The target was a bacterial DUF2442 domain-containing protein.

Target sequence: MKIAAVVPLEDHILFVEAEDGSTGVFDLTPYLAAEAFAPLQDHAEFLAVHNGGYFLEWPCGADLSADTIEANLKAVPPDIA

Starting nanobody, numbered sequentially and not by an antibody scheme: QVQLQESGGGLVQPGGSLRLSCAASGFTIKDYLFSWVRQAPGEGREWVSTIASKTGTRYYADSVKGRFTIARDNVKNTLYLLMDSLKSDDTAVYYCARTSGNYANDWYWGQGTQVTVSS

All structures and outcomes here were predicted by computer, and none was measured in an experiment.

The first step combined p.Lys54Tyr and p.Tyr103Lys. In the binder's CDR2 loop, Lys54 hydrogen-bonded through its backbone to target Glu17, bonded to the backbone of Glu19, and lay against Glu19 and Gly21. In CDR3, Tyr103 rested on target His50. In summary, the prediction was a setback. The binder could no longer be placed reliably, so neither mutation could be singled out, and both were dropped.

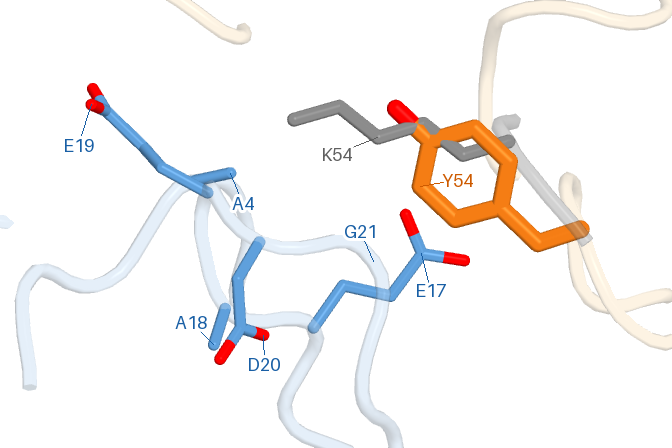
The p.Lys54Tyr site by target Glu17, Glu19 and Gly21, with the old side chain gray, the new one orange and target residues blue. Dashes in these pictures mark polar contacts in a single prediction; the text counts only contacts that most of the models share.

Step 2 paired p.Ser53Ala in CDR2 with p.Asn105Gly in CDR3. Ser53 hydrogen-bonded to target Glu17 through both backbone and side chain, while Asn105 leaned on target Ala48. With these mutations, recognition of the target was predicted to deteriorate. No dependable binding arrangement emerged. Removing the serine hydroxyl may have cost a bond, and glycine may have loosened CDR3, but the effects could not be separated. The starting design stayed.

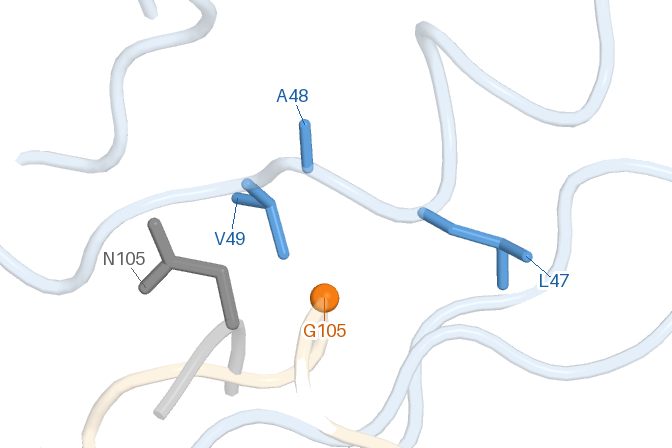
The p.Asn105Gly site beside target Leu47, Ala48 and Val49.

Step 3 made p.Arg58Lys in CDR2, where the arginine formed a salt bridge with target Asp79 and touched Ala81. This variant was predicted to bind worse and was set aside. Its position on the target was uncertain. Lysine keeps the positive charge, so arginine's longer reach or broader hydrogen-bonding group may have mattered in this background.

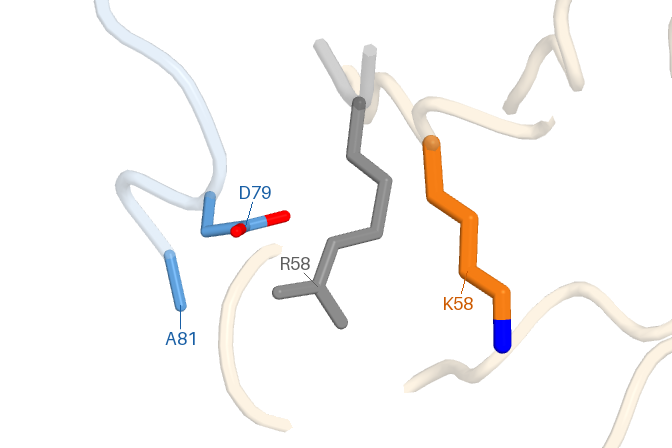
The p.Arg58Lys site with target Asp79 and Ala81.

Step 4 introduced p.Gly56Ser at a CDR2 position that only grazed target Asp79 and Ala81. The modelled interface was plausibly as stable as before. Serine just brushed Asp79, suggesting room for a small side chain but little for it to do. Glycine was retained.

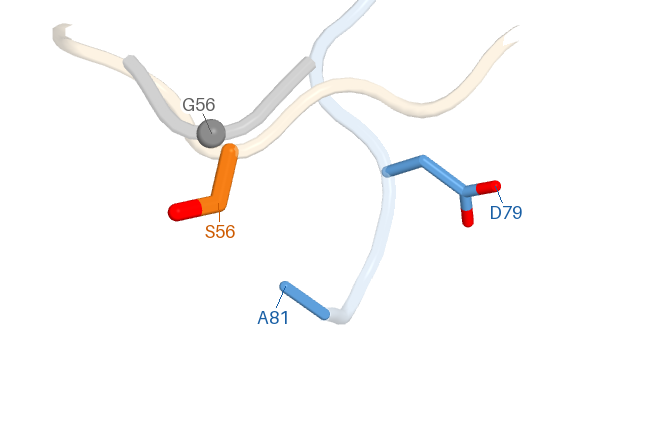
The p.Gly56Ser site with target Asp79 and Ala81.

Step 5, p.Tyr59Val, replaced a CDR2 tyrosine that lay across a hydrophobic patch of target Leu9, Phe15, Val25 and Val76. The computed verdict was an improvement, and this became the best design so far. Valine gave up Val25 but held the rest of the patch. Binder Thr57 now reached target Phe15, while binder Lys54 stopped packing against target Glu19. A compact, branched side chain may have let the neighboring part of CDR2 settle closer to the patch.

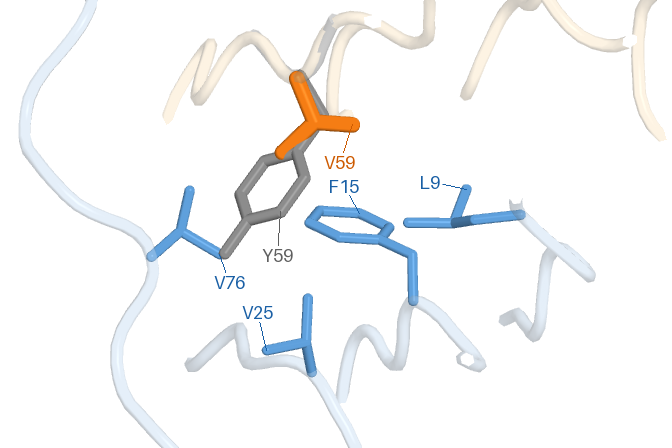
The p.Tyr59Val site among target Leu9, Phe15, Val25 and Val76.

Step 6 added p.Arg58Lys and p.Tyr103Phe to the Val59 design, in which Arg58 lay against target Ile80 and Tyr103 against target His50. Recognition was expected to continue essentially unaltered. Lys58 met target Asp79, Phe103 only skimmed target His50 and Asn51, and binder Val59 lost target Leu9. Both mutations preserved the general chemistry of their positions, which may explain the tolerance. Neither was kept.

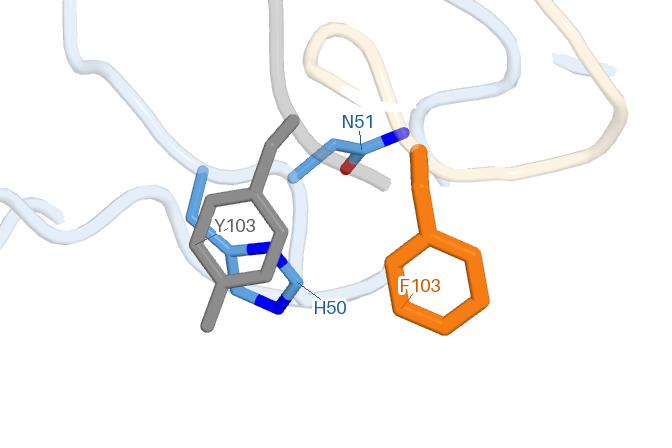
The p.Tyr103Phe site near target His50 and Asn51, with the old binder overlaid on the new pose.

Step 7 applied p.Arg58Lys alone, again removing the arginine that rested on target Ile80. The variant was predicted to bind about as well as the best design so far and was not adopted. Lysine made only a glancing contact with target Val76. The same mutation had been harmful in step 3, perhaps because the arginine then had a salt bridge to lose. A mutation's effect can depend on the design that receives it.

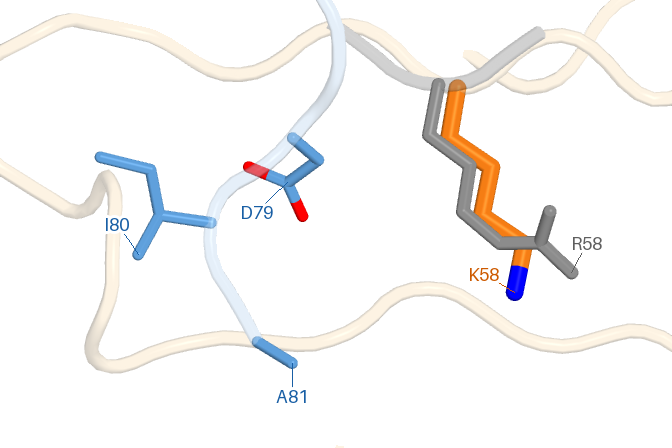
The p.Arg58Lys site with target Asp79, Ile80 and Ala81.

Step 8 was p.Asn105Phe, at a CDR3 residue that by then made only faint contact with target Leu47 and Ala48. The predicted interface was plausibly no more or less stable. The ring settled against Ala48, but covering so small a side chain apparently added little, and asparagine stayed.

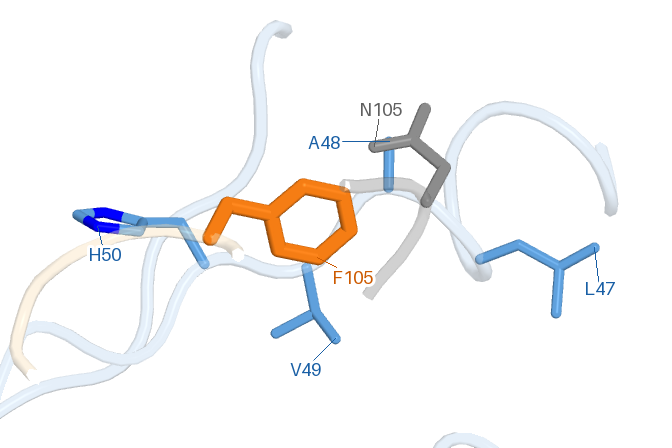
The p.Asn105Phe site near target Leu47, Ala48, Val49 and His50, with the old binder overlaid on the new pose.

Step 9 combined p.Thr55Ser and p.Asn102Asp. Thr55 in CDR2 lightly touched target Glu17, Gly21 and Thr23, and Asn102 in CDR3 shared a backbone-to-backbone hydrogen bond with target Asn51. Overall, the pair was a predicted improvement, and both mutations were carried forward. Ser55 kept the same light contacts, while Asp102 lost the hydrogen bond and merely brushed Asn51. These contacts did not explain the gain or show which mutation supplied it.

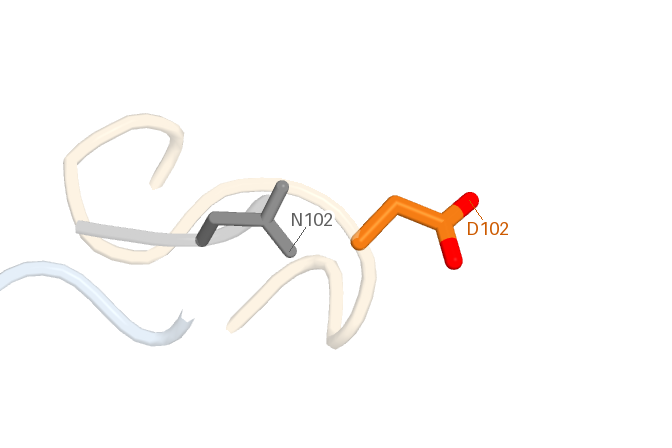
The p.Asn102Asp site, with the old binder overlaid on the new pose and no target residue near enough to draw.

Step 10 made p.Ala52Ser and p.Tyr103Arg. Binder Ala52, in CDR2, sat on target Phe15, whereas Tyr103 had no consistent partner in this design. Recognition was predicted to deteriorate, and the pair was discarded. Ser52 still met Phe15. Arg103 hydrogen-bonded to the backbone of target Gly52 but came near target Lys2, and binder Lys54 lost its bond to the backbone of target Glu19. Either repulsion between positive charges or a polar hydroxyl against the hydrophobic patch could have been responsible.

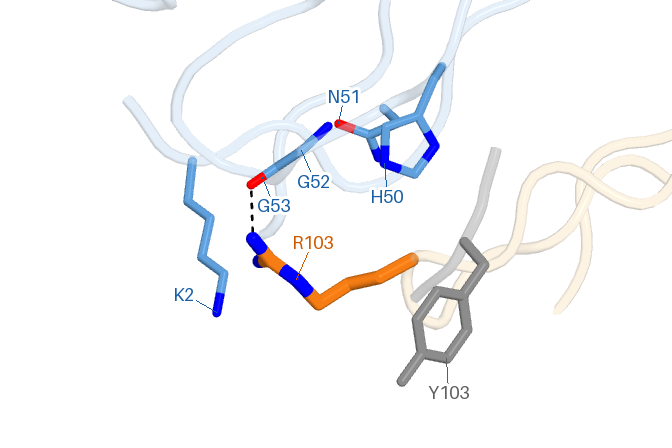
The p.Tyr103Arg site with target Lys2, His50, Asn51 and Gly52.

Step 11 joined p.Val59Tyr to p.Asn105Ser. Val59 was nestled against target Phe15 and Val76, and Asn105 scarcely reached target His50. The variant was modelled as binding worse and was not kept. Tyrosine added target Leu9 and Val25, Ser105 grazed target Val49, and binder Tyr103 regained target His50. However, binder Thr57 left target Phe15, and framework Trp47 left target Glu10. Step 5 made the tyrosine the likelier cause, its bulk perhaps keeping Thr57 off the patch.

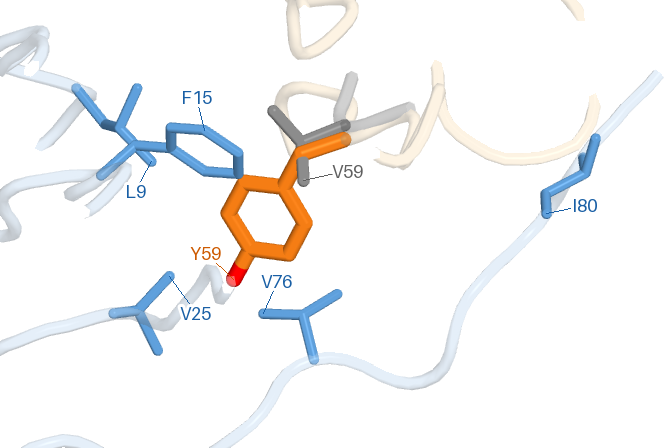
The p.Val59Tyr site among target Leu9, Phe15, Val25, Val76 and Ile80.

Step 12, p.Thr99Lys, changed a residue at the base of CDR3 that had only slight contact with target Ala5. The computed interface was plausibly far more stable, making this the best design so far. Lysine itself only brushed target Val6. Elsewhere, binder Asp102 gained backbone and side-chain hydrogen bonds to target Asn51, and binder Thr57 met target Thr23, although binder Leu33 lost target Phe15. The benefit therefore seemed indirect, possibly arising from a better-seated CDR3, since the lysine formed no salt bridge with the target.

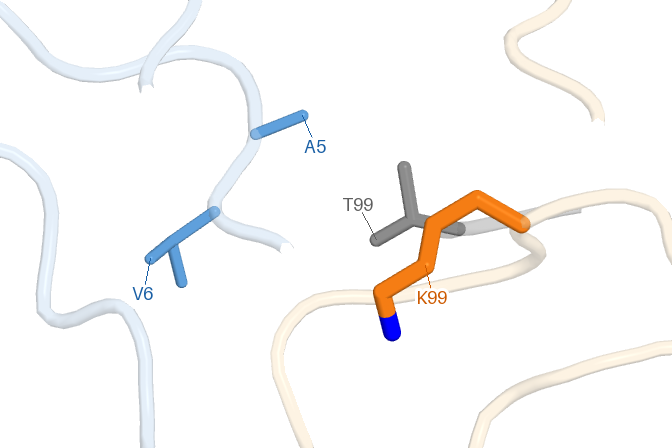
The p.Thr99Lys site beside target Ala5 and Val6.

Step 13 tried p.Ser55Leu, where serine lay just within reach of target Glu17, Gly21 and Thr23. The prediction amounted to a neutral change. Leucine pressed against target Gly21 and Pro78, and binder Thr57 also reached Pro78, but binder Val59 lost target Val76. The gains and the loss may have cancelled. Serine remained.

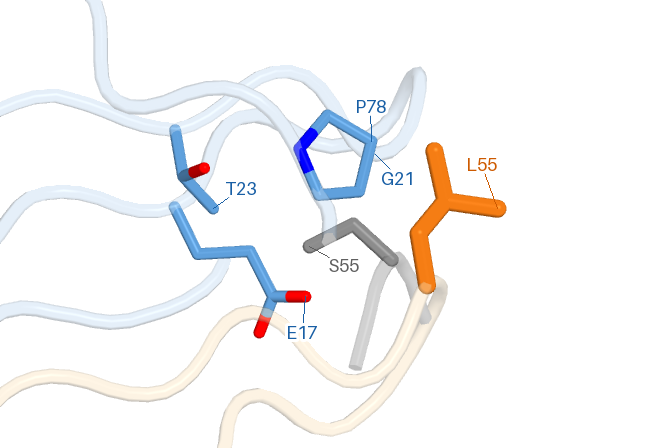
The p.Ser55Leu site with target Glu17, Gly21, Thr23 and Pro78.

Step 14 was p.Ala104Val in CDR3. The alanine fitted against target Ala48, and its backbone hydrogen-bonded to that of target Val49. With this mutation, recognition was expected to deteriorate sharply, so alanine stayed. Valine touched Val49 without the backbone bond, and binder Asp102 lost its packing and side-chain bond with target Asn51. A new bond from the backbone of binder Ser55 to target Glu17 did not compensate. Backbone pairing requires a close approach, which the branched side chain probably obstructed.

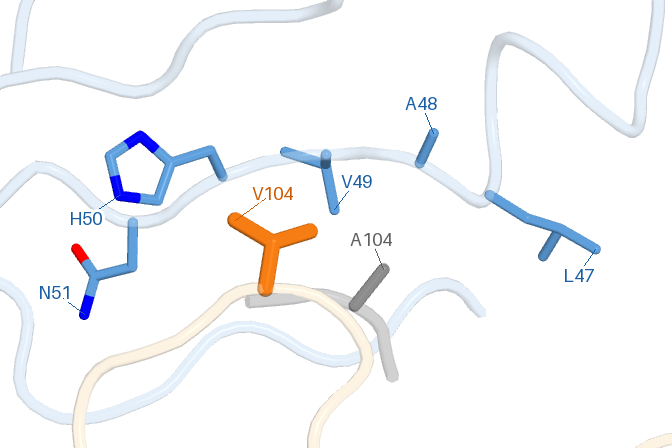
The p.Ala104Val site along target Leu47, Ala48, Val49, His50 and Asn51.

Step 15 combined p.Ser53Phe and p.Ala104Ser, changing both the serine bonded to target Glu17 and the alanine seated at target Ala48 and Val49. This variant was predicted to bind far worse and was rejected. Phe53 hardly reached Glu17, and Ser104 had no lasting contact. Binder Asp102 lost its hydrogen bonds to target Asn51, and binder Val59 lost target Val76, although binder Ser55 took up bonding to Glu17 and binder Lys54 met target Ala4. Both loops appeared disturbed, leaving each mutation's share unknown.

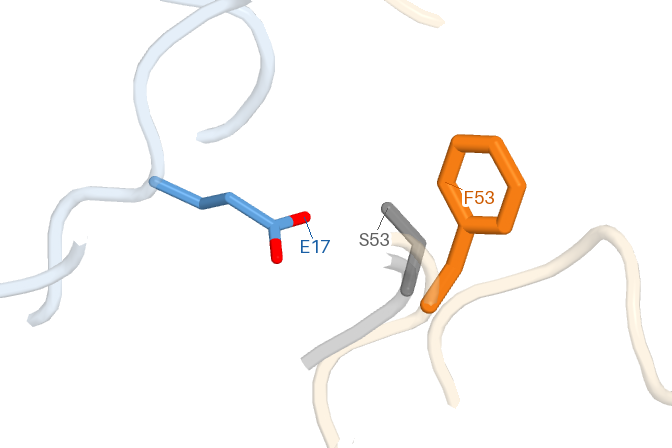
The p.Ser53Phe site beside target Glu17.

Step 16 paired p.Val59Tyr with p.Asp102Asn. Val59 covered target Leu9, Phe15 and Val76, while Asp102 lay against target Asn51 and bonded to it through backbone and side chain. The modelled interface was plausibly less stable, and neither mutation was retained. Asn102 preserved the aspartate's contacts, and tyrosine added target Val25. Binder Leu33 regained target Phe15 and the backbone of binder Ser55 bonded to target Glu17, yet binder Thr57 again left Phe15. That recurring loss pointed to the tyrosine, though a contribution from position 102 could not be excluded.

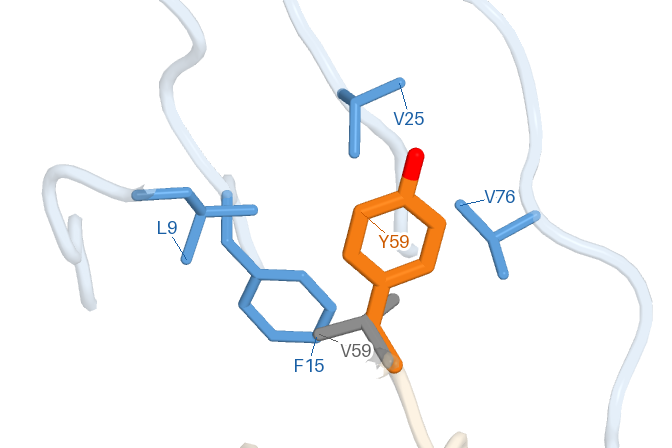
The p.Val59Tyr site with target Leu9, Phe15, Val25 and Val76.

Step 17, p.Asp102Ser, shortened the CDR3 side chain that engaged target Asn51. In sum, it was predicted to be neutral. Serine kept the backbone bond and packing with Asn51 and directed its own hydrogen bond to target His50. A negative charge thus seemed unnecessary here, although aspartate stayed in the design.

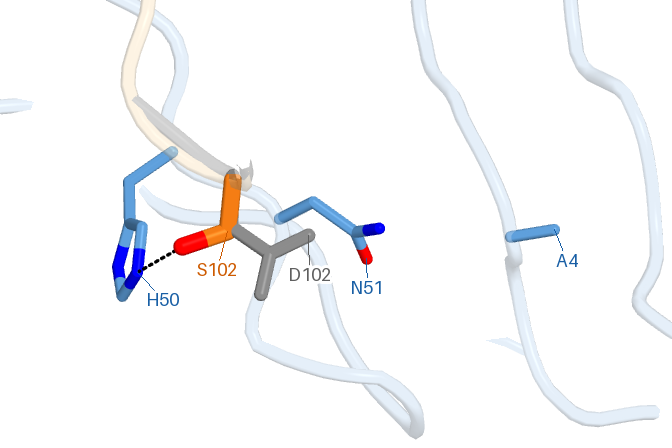
The p.Asp102Ser site with target Ala4, His50 and Asn51.

Step 18 made p.Ser35His and p.Ser53Tyr. Ser35 in CDR1 only skimmed target Val7, while Ser53 held its hydrogen bonds to target Glu17. Recognition was predicted to deteriorate greatly, and both mutations were dropped. No trustworthy placement of the binder was found. Histidine may have caused crowding, and tyrosine's hydroxyl probably sat too far from the backbone to stand in for serine's, but neither idea could be checked against contacts.

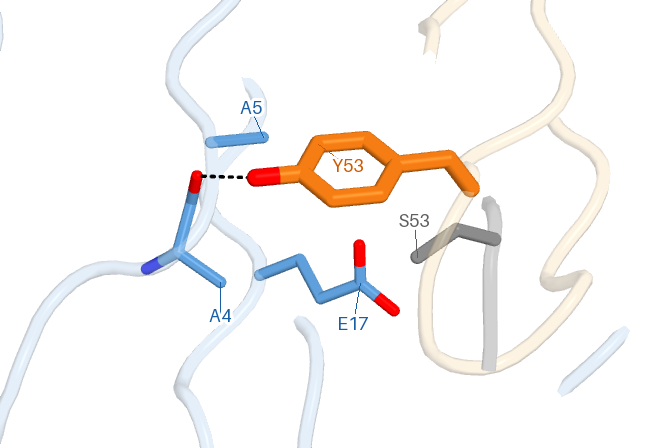
The p.Ser53Tyr site near target Ala4, Ala5 and Glu17.

The best design overall came from step 12 and carried p.Thr55Ser, p.Tyr59Val, p.Thr99Lys and p.Asn102Asp. It was predicted to bind far better than the starting nanobody, with a confidently modelled interface.

Final sequence: QVQLQESGGGLVQPGGSLRLSCAASGFTIKDYLFSWVRQAPGEGREWVSTIASKSGTRVYADSVKGRFTIARDNVKNTLYLLMDSLKSDDTAVYYCARKSGDYANDWYWGQGTQVTVSS

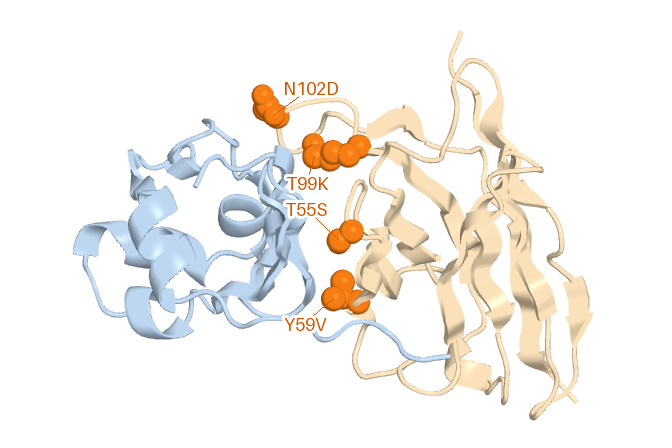
The whole final complex, with the target pale blue, the binder pale orange and the side chains that differ from the start as orange spheres.

The predictions favored compact side chains over the target's hydrophobic patch of Leu9, Phe15 and Val76. Binder Thr50, Ala52, Thr57 and Val59 shared this surface, and valine at 59 outperformed tyrosine despite touching less of it. Binder Leu33 and Trp107 covered target Val7, and binder Trp47 lay on target Leu9 and Glu10. Among the polar contacts, binder Ser53 and the Lys54 backbone held target Glu17, while binder Arg58 and Tyr60 engaged target Asp79. Every variant that replaced Ser53 fared worse, which argued for a small hydrogen-bond donor there, although each also carried a second mutation.

In CDR3, the predictions favored lysine at 99, a short polar residue such as aspartate or serine at 102, and alanine at 104, with the loop's backbone paired to target Val49 and Asn51. Extra hydrophobic bulk at binder positions 55 and 105 brought no predicted benefit. The clearest things to avoid were valine at 104 and tyrosine at 59. On the weaker evidence of paired mutations, the predictions also disfavored aromatic rings at 53 and a positive charge at 103, near target Lys2.